The target is holo-[acyl-carrier-protein] synthase.

Target sequence: MAQILGIGTDIVECLRIAQMIERHGELFITRVYTPHEIQYCQSRKAATQHFAGRWAAKEAVLKALGTGWRKGISWRDIEIRNAPGGRPSVALRGGARDVVEQLGITEMHISISHCRSHATAYALAEGPDKGSDDEEDDDELDEL

Starting nanobody (VHH) sequence: EVQLVESGGGLVQAGGSLRLSCVASGITISDAFMAWYRQPPGNERDWVATIYQGYIDYADSVKGRFTVSRDNAKNTLYLQMNSLEPEDTATYYCWDLESDIWGQGTLVTVSS

A model of the two together, with the target as the first chain:
């Protein structure tokens, strides 16, 4: 049975994100979002809601890691992607990936929701099966 | 751990000047995207100014009166406020984008 090593959640007002985008434009957007995330969000009818959802997802992932923001972890180290059909997933790199490996996290799951006024996200850090050694435990990975 | 500590607030007469400080720890301010905000009594928090490397921008209501600067050796962000008006009365906060951390604020009261 896989262990839950952490859980995180965040909620953000879409207006806060809209105001940061309006005031700072590309200076804000490129510090927080990857090129792929920017292209995806700007292609959507309610672009601000999608930007806010990714903000909340990055915060939720960070909380699930349990470290807070620290030196070596940046917003763009946590990239939100969408599978065909729209299901969100996360790619971790840089300082965030280092923490994942240090903590023994084998998978990070996310869920994102938003409405006109708010966006929220959840993240769940999954570890290896309890009672297993540090080898062969990837043959029962779920179908997500 | 990232911490931001504002100081330098106080009571000042209209037309006067104050300099606010934001001492940072856990980040290096020389390449940080940081901002000053203020919250007037009973109101929402309003943007005042942003600094990022060589980029500096100000809200229209403070342009020409307020100046943002930093001292990298002291890891401190400054807000020089001149020609203060009663409408500038607020609790002033500094904010760091990378950590999404706010300071606890420093109160500025401008009397007429």
């Amino acid at each position: 049975m896989a262990q839950i090593l952490g859980i995180g959640t965040d909620i953000v007002e879409c207006l806060r994100i809209a105001q940061m985008i309006e005031r700072h434009g590309e200076l804000f957007i490129t510090r927080v979002y990857t090129p792929h995330e920017i292209q995806y969000c700007q292609s959507r009818k309610a672009a601000t809601q999608h930007f806010a959802g990714r903000w909340a997802a990055k915060e939720a992932v960070l909380k699930a890691l349990g470290t807070g923001w620290r030196k070596g972890i940046s917003w763009r180290d946590i990239e939100i992607r969408n599978a065909p059909g729209g299901r969100p997933s996360v790619a971790l790199r840089g300082g965030a990936r280092d923490v994942v490996e240090q903590l023994g996290i084998t998978e990070m799951h996310i869920s994102i929701s938003h409405c006109r006024s708010h966006a929220t996200a959840y993240a769940l850090a999954e570890g290896p099966d309890k009672g297993s050694d540090d080898e062969e435990d990837d043959d029962e990975l779920d179908e997500l | 751990e990232v911490q931001l500590v504002e100081s330098g607030g106080g009571l000042v007469q209209a037309g006067g000047s104050l300099r606010l400080s934001c001492v940072a720890s856990g980040i290096t301010i020389s390449d940080a995207f940081m901002a000053w905000y203020r919250q007037p009594p009973g109101n929402e928090r309003d943007w005042v100014a942003t600094i990022y490397q060589g980029y500096i921008d100000y809200a229209d209501s403070v342009k020409g009166r307020f100046t943002v600067s930093r001292d990298n050796a002291k890891n401190t962000l400054y807000l020089q406020m001149n020609s203060l008006e009663p409408e500038d009365t607020a609790t002033y906060y500094c904010w760091d984008l990378e950590s999404d951390i706010w300071g606890q604020g420093t109160l500025v009261t401008v009397s007429s």

All structures and outcomes here are computed predictions, not measurements, and real binding may differ.

## Candidate 1

F33M+D57N is superior to the starting design by the score. In the binder's CDR1, F33 lies against target H24 and L27; the flexible methionine keeps H24 and trades L27 for R31. In CDR2, D57 only grazes target R23, whereas N57 hydrogen-bonds to its backbone, plausibly because an amide can donate a hydrogen bond and a carboxylate cannot. Either mutation may supply the gain. Both are carried forward in the new parent, the best design so far.

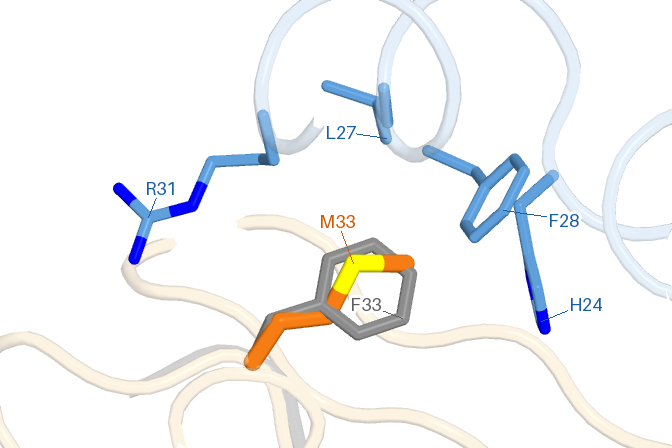
F33M is shown with the old side chain in gray, the new one in orange, and target H24, L27, F28 and R31 in blue. Dashes in these pictures mark polar contacts in a single prediction; a bond that most other predictions lack is treated as absent in the text.

## Candidate 2

M33W+D100Y is predicted to impair binding severely. W33 spreads across target M20, H24, L27 and F28. In CDR3, Y100 still meets target W55 but lacks the aspartate's salt bridge to R16. Binder E98 gains a backbone hydrogen bond to target W69, while binder L97 loses its contacts with target R31, V32 and W75. These shifts suggest that the bulky tyrosine unsettles CDR3, although neither mutation is tested alone.

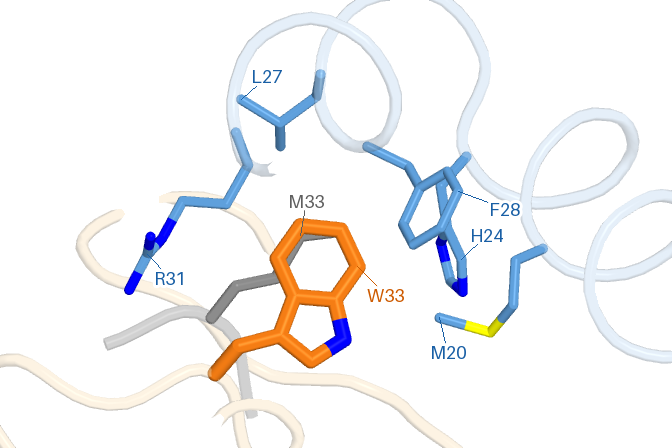
M33W is shown with target M20, H24, L27, F28 and R31.

## Candidate 3

With L97I+D100E, predicted affinity decreases sharply. The parent's L97 nestles among target F28, R31, V32 and W55 and makes a backbone hydrogen bond to W75, while its D100 pairs with target R16. The candidate cannot be placed reliably, so its contacts are unknown. Both mutations preserve chemical class, which suggests that branching or length matters at one or both CDR3 positions.

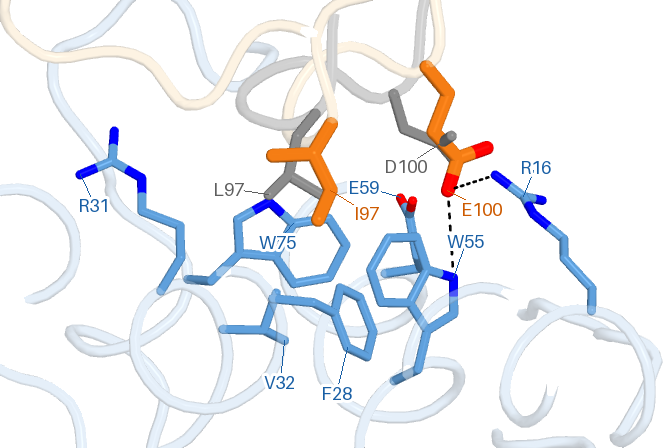
L97I+D100E is shown with target R16, F28, R31, V32, W55, E59 and W75.

## Candidate 4

N57Y+D100E is far inferior to the parent by the score. Tyrosine replaces the amide that bonds to the backbone of target R23, and glutamate lengthens an acid lying near both R16 and E59 of the target. No dependable binding mode emerges. The longer acid might pair less well with R16 or be repelled more by E59, but the tyrosine could also be responsible.

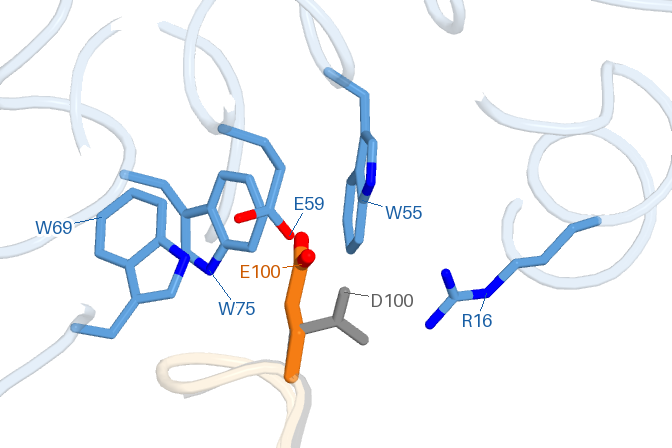
D100E, superimposed on the parent's pose, is shown with target R16, W55, E59, W69 and W75.

## Candidate 5

A large decrease in predicted affinity follows T50N+Y55L, both in CDR2. N50 retains the threonine's hydrogen bond and packing with target H24. Y55 rests against target L27, which the smaller leucine scarcely reaches. Losing the broad aromatic face is a plausible cost, though this modest change in contacts does not fully explain so large a drop.

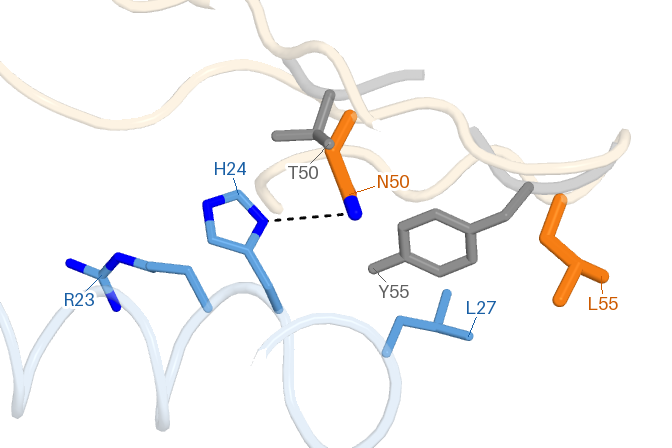
T50N+Y55L is shown with target R23, H24 and L27.

## Candidate 6

M33F+E98R is predicted to impair binding greatly. The first mutation restores the starting phenylalanine; the second puts a positive charge where binder E98 forms a salt bridge with target R31. The resulting complex is too uncertain to interpret. Since F33 is accommodated in the starting design, the charge reversal is the likelier cause.

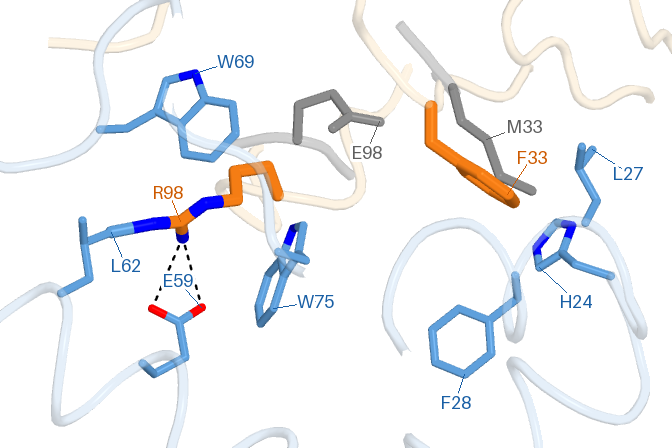
M33F+E98R is shown with target H24, L27, F28, E59, L62, W69 and W75.

## Candidate 7

By the score, T50F+L97G is much inferior to the parent. Phenylalanine adds bulk and removes the hydroxyl with which binder T50 can bond to target H24. Glycine deletes the side chain lodged among target F28, R31, V32 and W55, and may loosen CDR3. Either change could explain why the nanobody has no well-defined placement.

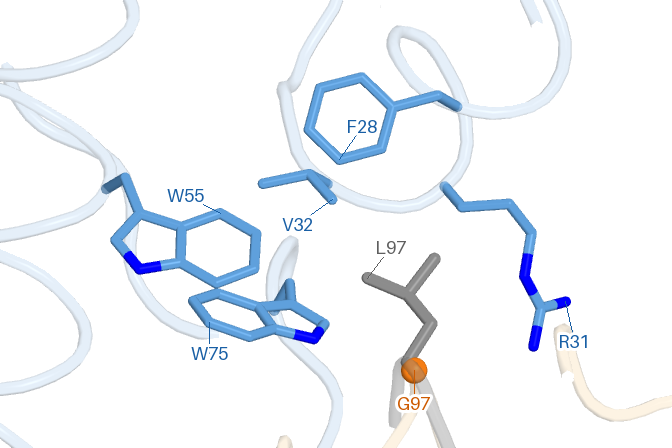
L97G, overlaid on the parent's pose, is shown with target F28, R31, V32, W55 and W75.

## Candidate 8

Predicted affinity decreases steeply with S99N+D100E. In the parent's CDR3, S99 only brushes target W69 and D100 bridges to target R16; the new contacts cannot be assigned with confidence. Every candidate containing D100E has now fared badly, which suggests that the shorter acid fits better, although a second mutation is present each time.

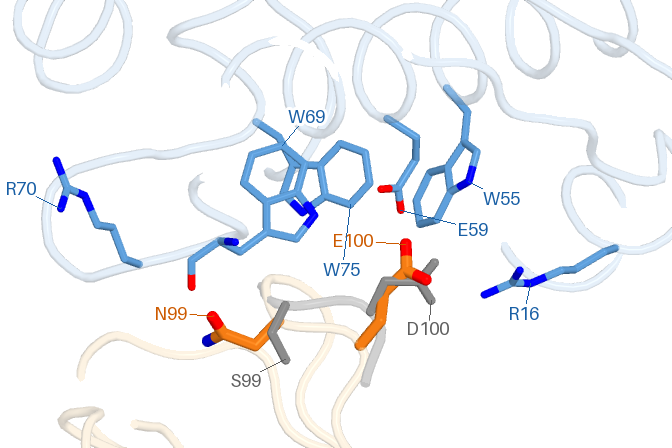
S99N+D100E is shown with target R16, W55, E59, W69, R70 and W75.

## Candidate 9

E98P+S99N is far inferior by the score. Proline removes the salt bridge to target R31 and constrains the backbone beside binder L97, while asparagine enlarges the side chain near target W69. The loss of charge or a distorted loop could account for the result, but there is no trustworthy structure to confirm either.

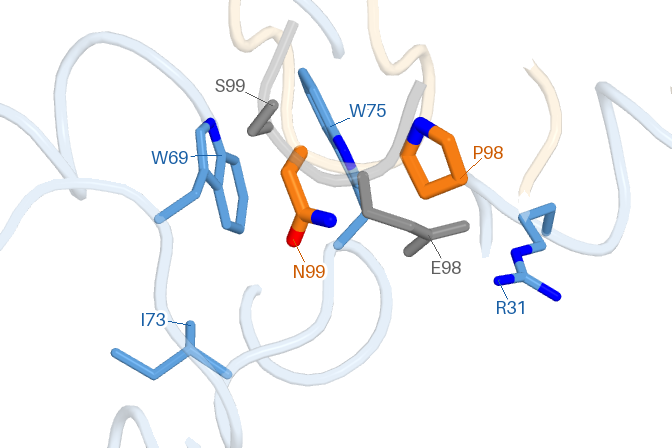
E98P+S99N is shown with target R31, W69, I73 and W75.

## Candidate 10

The CDR1 pair A32Y+M33K is predicted to impair binding heavily. Binder A32 has no persistent target contact, and M33 lies against target H24 and R31. Lysine might be repelled by that arginine, or tyrosine might crowd the loop. The candidate's placement is uncertain, so both explanations remain open.

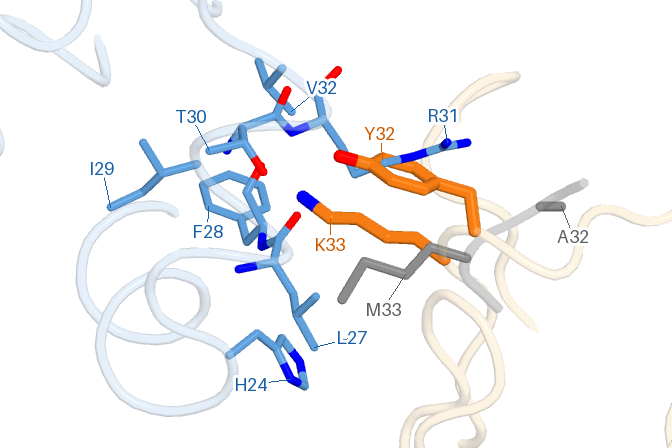
A32Y+M33K, superimposed on the parent's pose, is shown with target residues including H24, L27, F28 and R31.

## Candidate 11

E98M+S99W greatly decreases predicted affinity. Methionine has roughly the reach of glutamate but cannot form its salt bridge with target R31, and tryptophan puts a large ring where serine skims target W69. No reliable complex results. Position 98 has now taken a basic, a cyclic and a nonpolar residue in poorly ranked pairs, consistent with a need for negative charge.

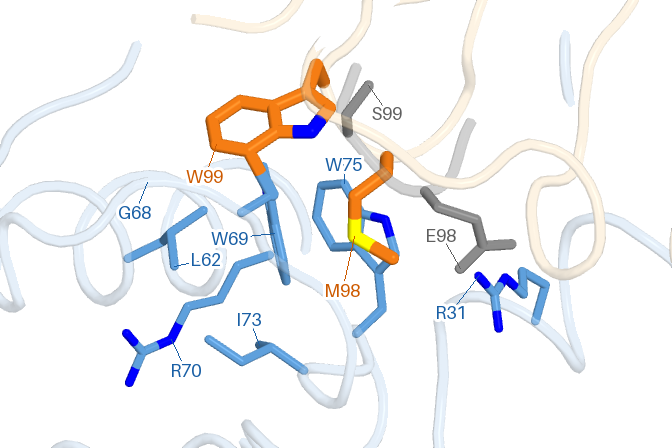
E98M+S99W is shown with target residues including R31, W69, R70 and W75.

## Candidate 12

M33W+S99N is predicted to improve binding. Where methionine meets target H24 and R31, the indole of W33 covers M20, H24, L27 and F28, a largely nonpolar helical surface suited to a broad ring. N99 turns the serine's glancing contact with target W69 into packing and a backbone hydrogen bond. Binder E98 also gains packing against target R31, and binder D100 against target W75.

The credit cannot be divided, and both mutations pass into the new parent. Each has appeared in much poorer candidates, which suggests that those losses arose from the accompanying mutations or the particular combinations.

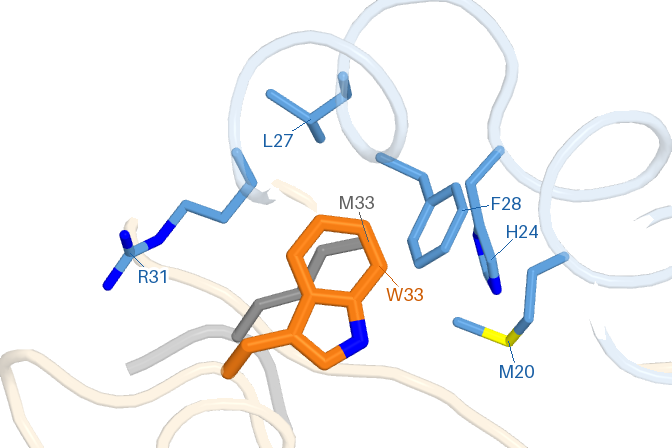
M33W is shown beside target M20, H24, L27, F28 and R31.

## Candidate 13

Y52L+N99T is about level with the new parent by the score, and the parent is retained. In CDR2, L52 still touches target L27 and R31 but lacks the tyrosine's hydrogen bond to R31. T99 stays against target W69 without the backbone hydrogen bond, and the packing just gained by binder E98 and D100 disappears. A new backbone hydrogen bond between binder D31 and target R31 may offset these losses.

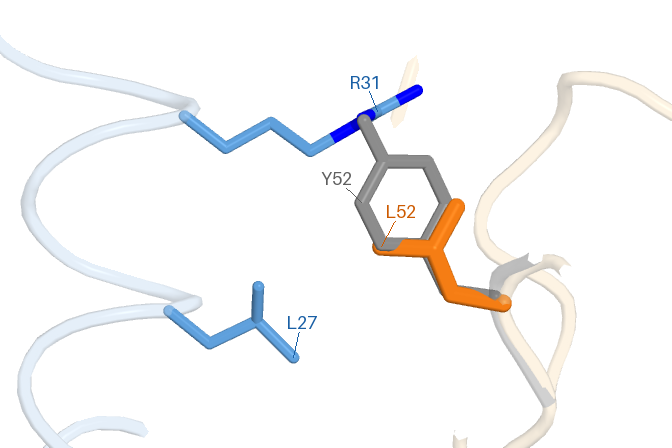
Y52L is shown with target L27 and R31.

## Candidate 14

With T50I+Y55H, predicted affinity decreases drastically. In this parent, T50 and Y55 both hydrogen-bond to target H24, and Y55 leans on both H24 and L27. Isoleucine has no hydroxyl, and histidine offers a smaller, more polar ring. Disrupted recognition of H24 is a reasonable inference, though the candidate's own binding mode is unresolved.

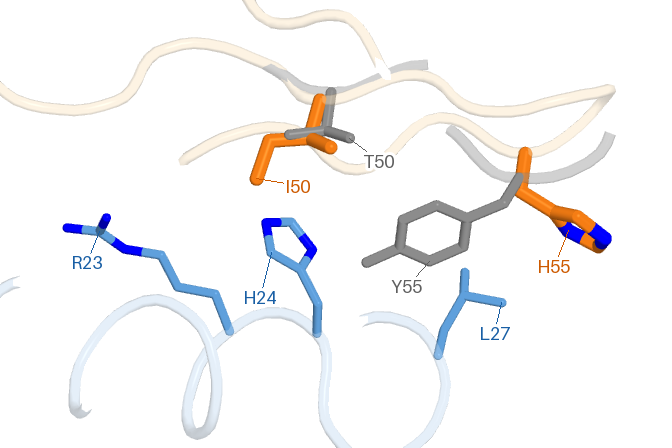
T50I+Y55H, overlaid on the parent's pose, is shown with target R23, H24 and L27.

## Candidate 15

Y52F+N99D leaves predicted affinity essentially unchanged and is not carried forward. F52 keeps the packing against target L27 and R31 without the hydrogen bond, and D99 engages target W69 just as asparagine does. Binder E98 loses its packing against R31 but keeps the salt bridge. Together with Y52L, this suggests that nonpolar contact matters more than the hydroxyl at position 52.

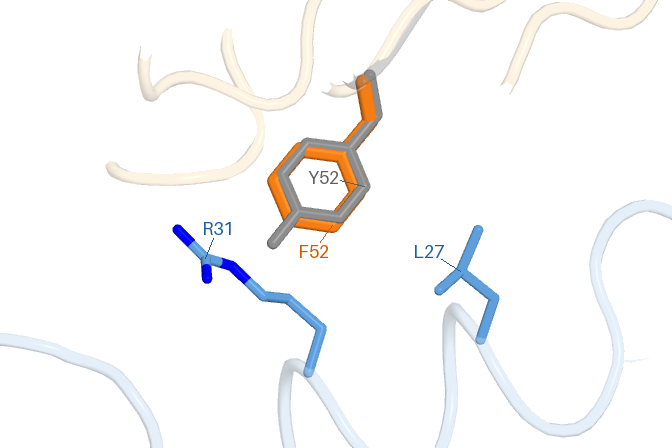
Y52F is shown with target L27 and R31.

## Candidate 16

T28I+Y55F is inferior to the parent by the score. Position 28, in CDR1, makes no lasting target contact with either side chain. F55 still lies against target H24 and L27 but loses the hydrogen bond to H24, and binder E98 and D100 lose their packing against target R31 and W75, respectively. The missing hydroxyl is the more direct explanation, although an indirect effect of T28I is possible.

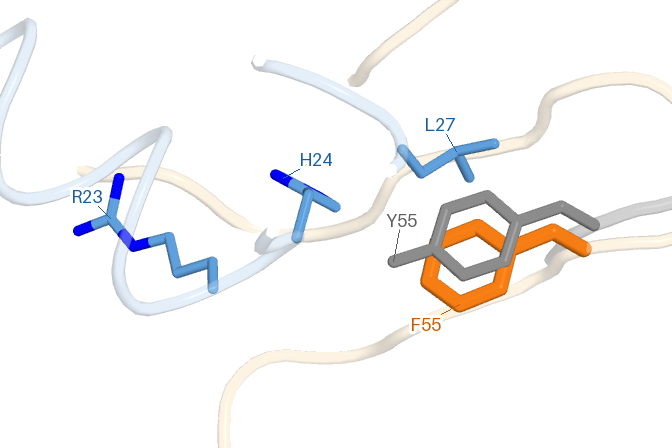
Y55F is shown with target R23, H24 and L27.

## Candidate 17

W33I+Y55F is predicted to impair binding severely. Isoleucine replaces the indole spanning target M20, H24, L27 and F28, and phenylalanine again removes a hydroxyl that bonds to H24. The new contacts cannot be determined. Because the drop exceeds that of T28I+Y55F, the short, branched side chain at position 33 probably adds a cost of its own.

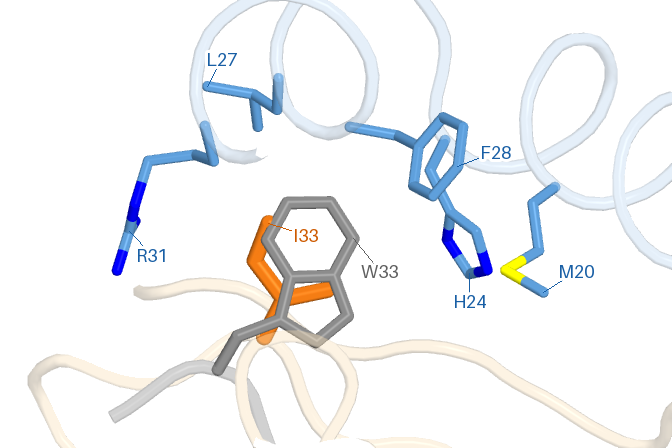
W33I is shown with target M20, H24, L27, F28 and R31.

## The resulting design

The best design is candidate 12, which carries F33W+D57N+S99N relative to the start. It is far superior to the starting design by the score, and its interface is predicted with confidence.

Final sequence: EVQLVESGGGLVQAGGSLRLSCVASGITISDAWMAWYRQPPGNERDWVATIYQGYINYADSVKGRFTVSRDNAKNTLYLQMNSLEPEDTATYYCWDLENDIWGQGTLVTVSS

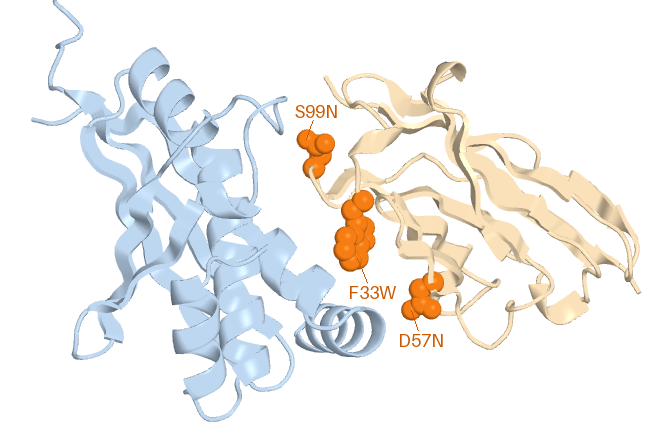
The whole final complex is shown with the target in pale blue, the binder in pale orange, and side chains that differ from the start as orange spheres.

Against the target's helical surface from M20 to F28, the predictions favor a broad aromatic side chain at binder position 33, with T50 and Y55 hydrogen-bonding to target H24 and N57 to the backbone of target R23. Binder W47 and W95 add packing there but are never varied. In CDR3, they favor leucine at 97 against target F28, V32 and W55, glutamate at 98 for target R31, and the short aspartate at 100 for target R16.

Two binder positions appear more permissive: 52 accepts tyrosine, phenylalanine or leucine against target L27 and R31, and 99 accepts asparagine, aspartate or threonine against target W69. Since mutations come in pairs, each preference is an inference. On that basis, the predictions argue against removing either CDR3 salt bridge, lengthening D100, reshaping L97, putting lysine or isoleucine at 33, or giving up the hydroxyls that face target H24.